Fitting a nanobody to Tail protein X

A tryptophan on a helix of Tail protein X is the landmark of this site, with acidic side chains and a loop bearing a proline and an isoleucine nearby. The binder was a 120-residue nanobody. None of the designs was made or assayed, so every structure and binding effect here is a prediction.

Target sequence: MSSTYRTRQDDVLDWVCWKHYGTTAGAVEAVLDANPGLAEHGPILPGNLVITLPELVTPATVTTIKLWD

Starting nanobody: QVQLQESGGGLVQAGGSLRLSCAASGRISSNFIMAWFRQTPGKEREFVAAIYWIDDRTLYADSVKGRLTISRGNAKNTVSLQMNVLKPDDTAVYYCAAVDYDEEGYRVYWGQGTQVTVSS

Folding the sequences together gives this model.
Amino acid sequence: MSSTYRTRQDDVLDWVCWKHYGTTAGAVEAVLDANPGLAEHGPILPGNLVITLPELVTPATVTTIKLWD
Amino acid sequence: QVQLQESGGGLVQAGGSLRLSCAASGRISSNFIMAWFRQTPGKEREFVAAIYWIDDRTLYADSVKGRLTISRGNAKNTVSLQMNVLKPDDTAVYYCAAVDYDEEGYRVYWGQGTQVTVSS
Repeated sequence: MSSTYRTRQDDVLDWVCWKHYGTTAGAVEAVLDANPGLAEHGPILPGNLVITLPELVTPATVTTIKLWD
Repeated sequence: QVQLQESGGGLVQAGGSLRLSCAASGRISSNFIMAWFRQTPGKEREFVAAIYWIDDRTLYADSVKGRLTISRGNAKNTVSLQMNVLKPDDTAVYYCAAVDYDEEGYRVYWGQGTQVTVSS
């Protein structure tokens, strides 16, 4: 379900999300929510930080009409 | 290649204010991010604030919320860090940082740093 990732110095969170999920829409927010305190590191991450990459609940390809979300 | 130059550091008494600036030169994409970090001797570099060029979204460390404000400067490709109600704990070298995206990835750039000293 969820994955973990150990950062390297100067990893960029938006790029990590893009590489893992294929999108940044809602992904950065989900990762911040799953990792209390991560936002304190800012957009450029220190190395050796273990972050949880949660499974996104409603990817863009879900058949549910977006108006109901 | 992007180059960053910080300015505005100095000595200030507790409760005072300073305004830091950072100018970015070189080729810059619309997905540019600029940020401020700070570091005291013997400690790891600490995030302060960031601004995203594409939508002007800002992000702050909890320790500085309400006292420090990042904004775009008036000059092209500049950011400012307005620092109010300064405390001795704010004493550090302040580094400007930038993330610039291209077709194949991104690059992170760091400035040389500017010293801020807050005396009691």

Numbering runs sequentially along each chain, without an antibody scheme. In the starting model, the landmark tryptophan, target W15, lay against Y101 and Y106 of the nanobody's CDR3. The target's P43 was surrounded by binder I33, F47 and A50, and its I44 by binder F37, V99, V108 and W110. Each trial was built on, and compared with, the best design so far, called the parent.

Trial 1 made Y101->W, Y106->V and V108->I in CDR3, and the result was expected to be a stronger binder. The larger ring at 101 kept target W15 and reached D14, W18 and T24, while I108 added target V12. Binder D102 gained a backbone hydrogen bond to target W15, and E103 met target W18. These gains presumably outweighed the loss of Y106's hydrogen bonds to the target backbone, though no substitution was tested alone. All three were carried forward.

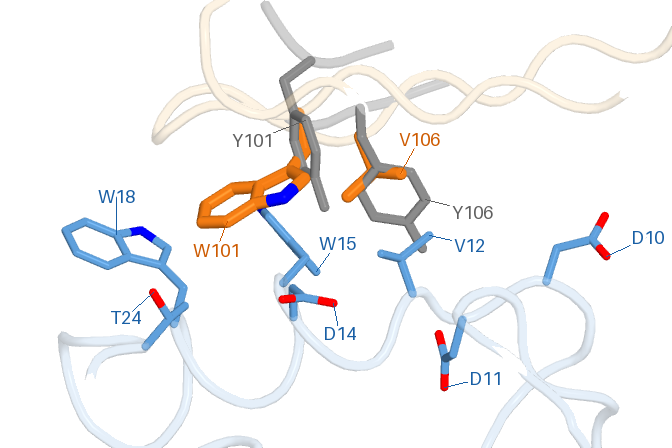
Y101->W and Y106->V near target V12, D14, W15 and W18, with old side chains gray, new ones orange and target residues blue. Only one of the repeated predictions is pictured each time, with dashes for its possible hydrogen bonds; the discussion ignores those that don't recur across predictions.

Trial 2, W101->K, gave what was expected to be a weaker binder. Lysine only grazed target D14, and the neighbouring contacts of binder D102 and E103 disappeared. A positive charge near an aspartate was apparently no replacement for the broad face of the indole.

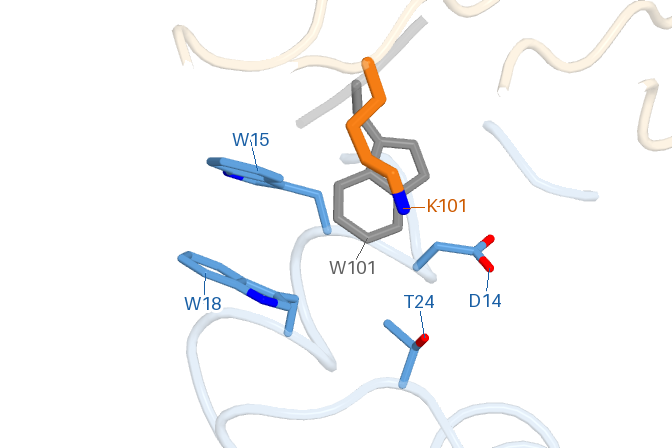
W101->K with target D14, W15, W18 and T24.

Trial 3 combined I33->L in CDR1 with A97->D and V99->I in CDR3, and weaker binding was predicted. L33 still rested on target P43, I99 added a contact with that proline, and binder R57 gained a salt bridge to target E29. The contacts do not explain the decline, although placing the charged D97 near the target's hydrophobic I44 may have been costly.

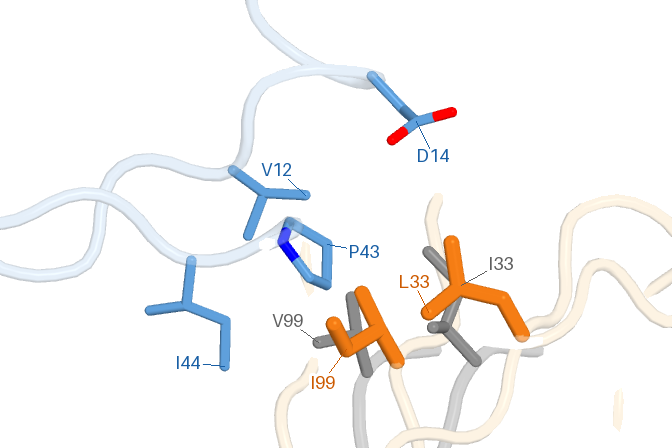
V99->I and I33->L near target V12, P43 and I44.

In trial 4, I33->L came with L59->V in CDR2 and G105->Y in CDR3, leaving predicted binding about the same. L33 maintained the contact with target P43, while positions 59 and 105 stayed on the fringe of the interface. Leucine thus seemed tolerable at 33, which shifts suspicion in trial 3 toward the other substitutions. The parent was kept.

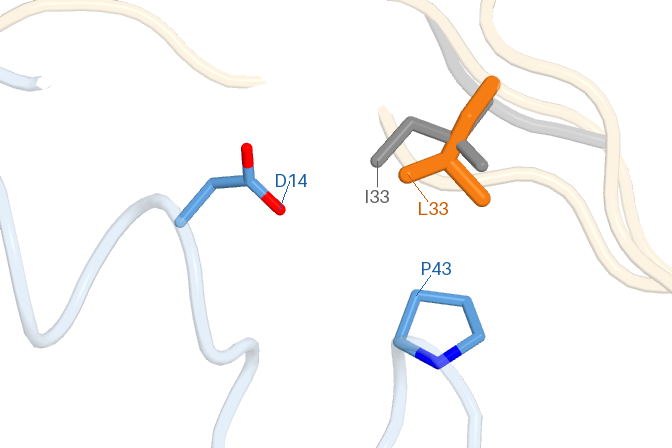
I33->L beside target D14 and P43.

Trial 5 introduced Y52->H in CDR2 along with G105->V and I108->H, and this variant was expected to be a weaker binder. The parent's Y52 had leaned on target D14 and hydrogen-bonded to it, whereas histidine hardly reached it. H108 kept the isoleucine's contacts and added a hydrogen bond to the backbone of target D10, but binder W110 came away from target I44. Either histidine could have been responsible; V105 remained peripheral.

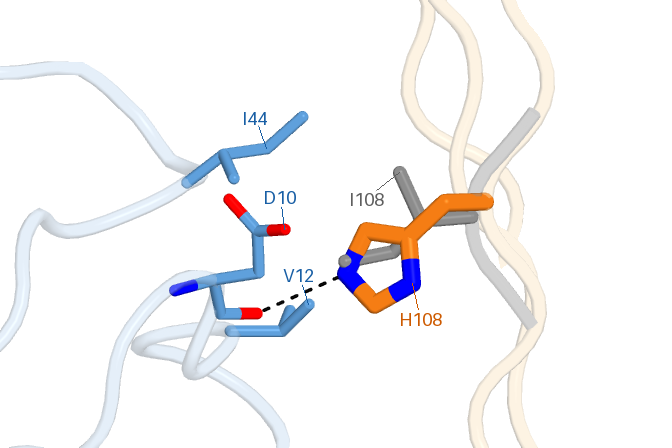
I108->H among target D10, V12 and I44.

Trial 6 took Y52->H together with W101->L and I108->T, and a weaker binder was again expected. H52 had no lasting contact, L101 retained only target W15, and T108 only target I44. Binder D102 and E103 lost their holds too. Shrinking three interface side chains probably removed more than a new contact between binder R57 and target W68 could repay.

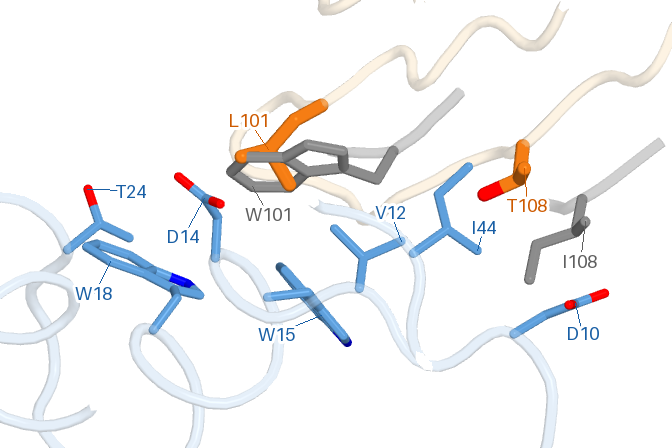
W101->L and I108->T with target V12, W15, W18 and I44.

Trial 7 tested G105->L alone, with essentially no change in predicted binding, so the parent stood. Like glycine, tyrosine and valine before it, leucine merely brushed target W15, suggesting that extra bulk here found little to rest on.

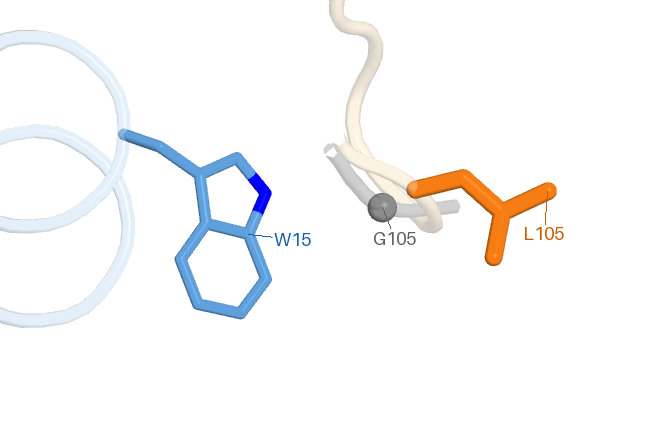
G105->L next to target W15.

Trial 8 changed consecutive CDR3 residues with W101->F, D102->S and E103->G, and was expected to bind about as well as the parent, which stayed. Phenylalanine lay against target V12, D14 and W15, while the hydrogen bond from 102 and the contact of 103 with target W18 were lost. Set beside lysine and leucine, this suggested that a flat side chain at 101 mattered more than those neighbouring contacts.

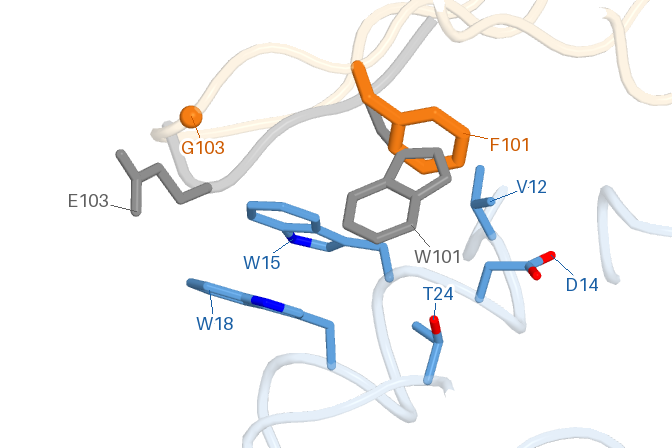
W101->F and E103->G with target V12, D14, W15 and W18.

With D102->Y in trial 9, predicted affinity was again level, and the substitution was not adopted. The hydrogen bond to target W15 survived, as one made through the backbone can when the side chain changes. The salt bridge from binder R57 to target E29 reappeared without evident benefit.

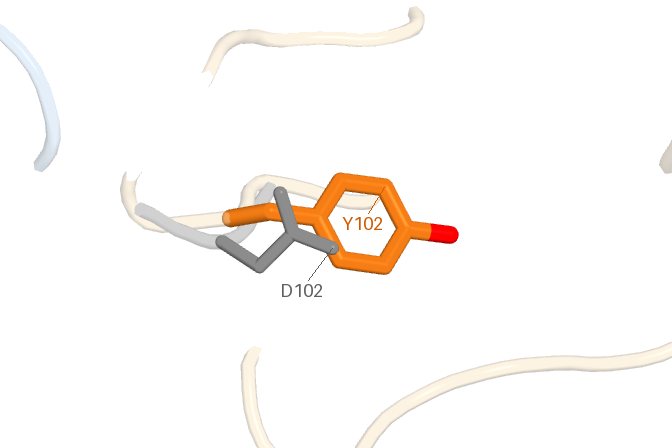
D102->Y, with no target residue close enough to be drawn.

Trial 10 made the single substitution Y52->N and was expected to be a much weaker binder. The parent's tyrosine had both packed and hydrogen-bonded at target D14, but the variant could not be placed reliably, so there were no new contacts to read. Asparagine can also form hydrogen bonds, so the missing ingredient may have been the ring's size or reach.

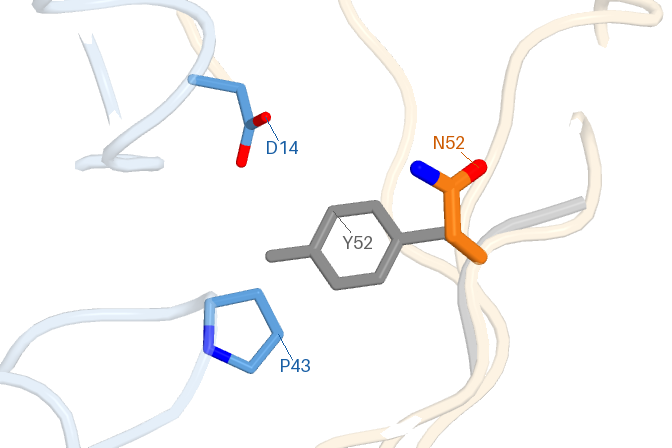
Y52->N near target D14 and P43, with the variant laid onto the earlier design's pose.

Trial 11 was W101->R, and a stronger binder was expected. Arginine formed a salt bridge with target D14, stayed against W15 and traded the target's W18 and T24 for W68. Its guanidinium group is flat as well as charged, so it can plausibly lie on a tryptophan while pairing with a carboxylate, which lysine does less well. Binder F47 lost touch with target E40, and Y52 gave up its hydrogen bond to target D14, so that bond was apparently dispensable here. This design became the parent.

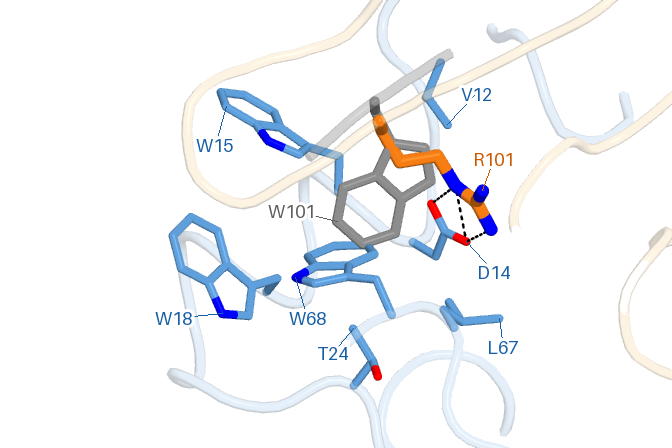
W101->R with target D14, W15, W18 and W68.

Trial 12 altered CDR2 with D55->S, R57->K and L59->P, yielding what was expected to be a stronger binder. Where R57 had only skimmed target L67, K57 formed a salt bridge with target E29. P59 gave up the contact with target G42, S55 had no steady partner, and binder F47 regained target E40. The bridge may have helped, as may removing a negative charge near an acidic target, but the effects could not be separated. All three substitutions were retained.

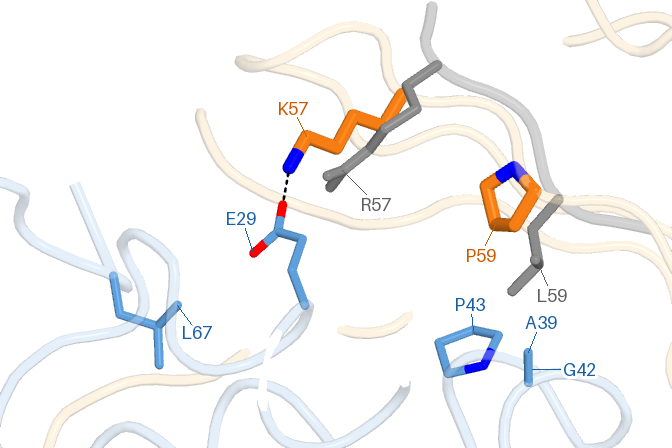
R57->K and L59->P near target E29, G42 and L67.

Trial 13 brought S29->F in the binder's CDR1 together with D102->M and G105->D, and predicted binding was far weaker. F29 stayed clear of the target, M102 lost the aspartate's contact with target W68, and binder E103 left target W18. These modest changes hardly account for so large a drop, though the acidic site may have repelled D105.

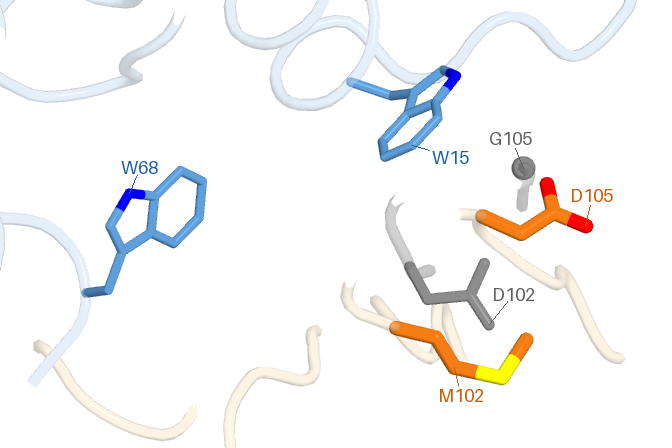
D102->M and G105->D with target W15 and W68.

In trial 14, I33->V produced what was expected to be a much weaker binder. Isoleucine had sat against target P43, and with valine no dependable arrangement of the complex emerged. Valine is just one carbon smaller, and leucine had preserved the contact, so side-chain length probably mattered for reaching the proline.

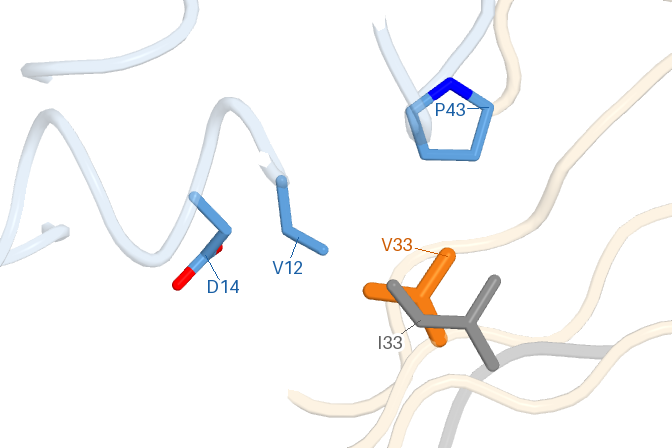
I33->V with target V12, D14 and P43.

Trial 15 combined I33->Y, R101->D and G105->K, and this too was expected to be a far weaker binder. Its placement on the target was uncertain. Aspartate at 101 would replace the salt bridge to target D14 with repulsion, and tyrosine might crowd target P43, but neither explanation was tested separately.

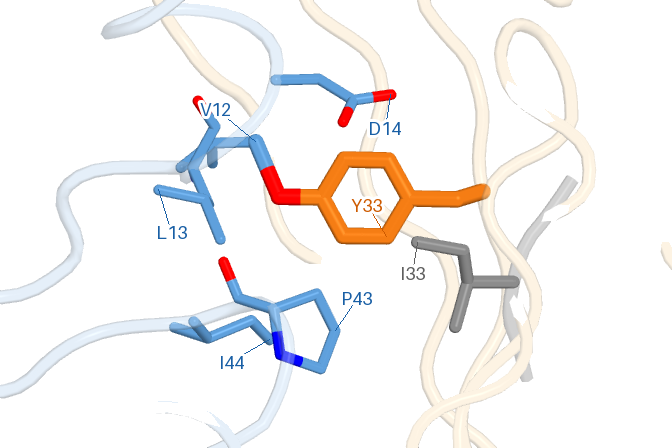
I33->Y near target V12, D14, P43 and I44.

Trial 16 made K57->R, D102->S and E103->G, and predicted affinity fell sharply. The salt bridge to target E29 vanished, as did the contacts of 102 and 103 with target W68 and of 103 with W18. The same CDR3 pair had been tolerated in trial 8, so either lysine at 57 was important or those loop contacts counted for more once arginine occupied 101.

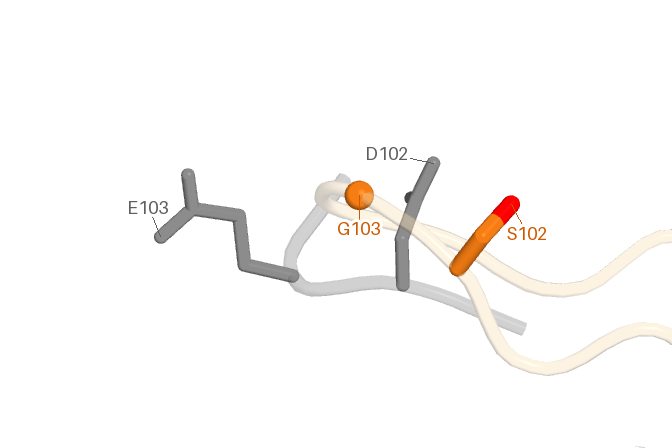
E103->G and D102->S, with the old binder laid onto the new pose and no target residue near enough to be drawn.

Trial 17, V106->Y, restored the starting residue and was expected to be a stronger binder. Tyrosine kept valine's contacts with target V12 and W15 and added a hydrogen bond to the backbone of target D10, while binder Y52 settled against target D69. A ring tipped with a hydroxyl seemed to suit this spot, hinting that trial 1 had improved despite its valine. The substitution was carried forward.

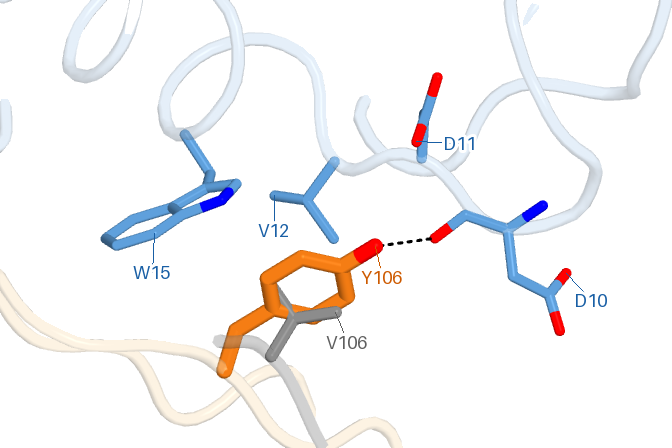
V106->Y with target D10, D11, V12 and W15.

Trial 18 joined N31->D in CDR1 to D102->N and E104->L in CDR3, with little change in expected binding. D31 moved against target W68, N102 made a backbone hydrogen bond to target W15, and L104 stayed marginal. Binder Y106 picked up target D11 while Y52 lost target D69. These shifts apparently cancelled or mattered little, and the parent was kept.

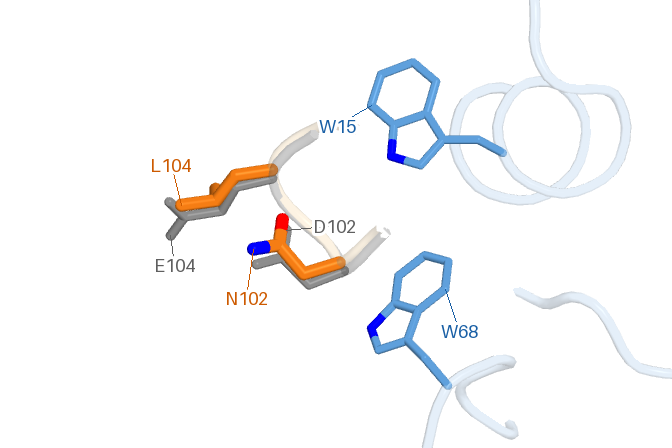
D102->N and E104->L near target W15 and W68.

The best design overall came from trial 17 and was expected to be a much stronger binder than the start, with a confidently modelled interface. It carried D55->S, R57->K, L59->P, Y101->R and V108->I.

Final nanobody: QVQLQESGGGLVQAGGSLRLSCAASGRISSNFIMAWFRQTPGKEREFVAAIYWISDKTPYADSVKGRLTISRGNAKNTVSLQMNVLKPDDTAVYYCAAVDRDEEGYRIYWGQGTQVTVSS

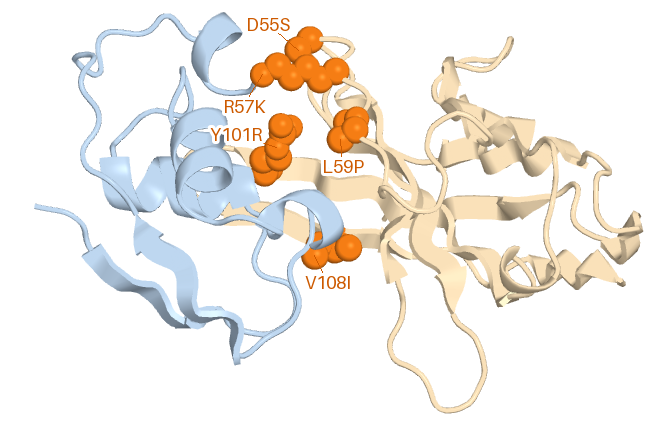
The whole final complex, with the target pale blue, the binder pale orange and side chains that differ from the start as orange spheres.

For this target, the predictions favor a hydrophobic cradle around its P43 and I44, built from binder I33, F37, F47, A50, V99, I108 and W110. Position 33 appears to need an aliphatic side chain the size of isoleucine or leucine. At 101 they favor arginine, which offers both a flat group and a partner for target D14, with aromatic rings next best. Tyrosine is preferred at 52, and also at 106, where it covers target V12 and W15 and bonds to the backbone of D10.

Around that core, the models favor positive charges facing the target's acids: in the final complex, binder K57 paired with target E29 and D69, and framework R45 with target D10. Binder S55 bonded to the backbone of target D69 and E103 to target W18, though their separate worth is unknown, and position 105 accepted bulky uncharged residues without gain. The predictions argue against shortening 33 or 52 and against lysine at 101. Less certainly, since these came in combinations, they also disfavor polar residues at 108 and new acids at 97, 101 or 105.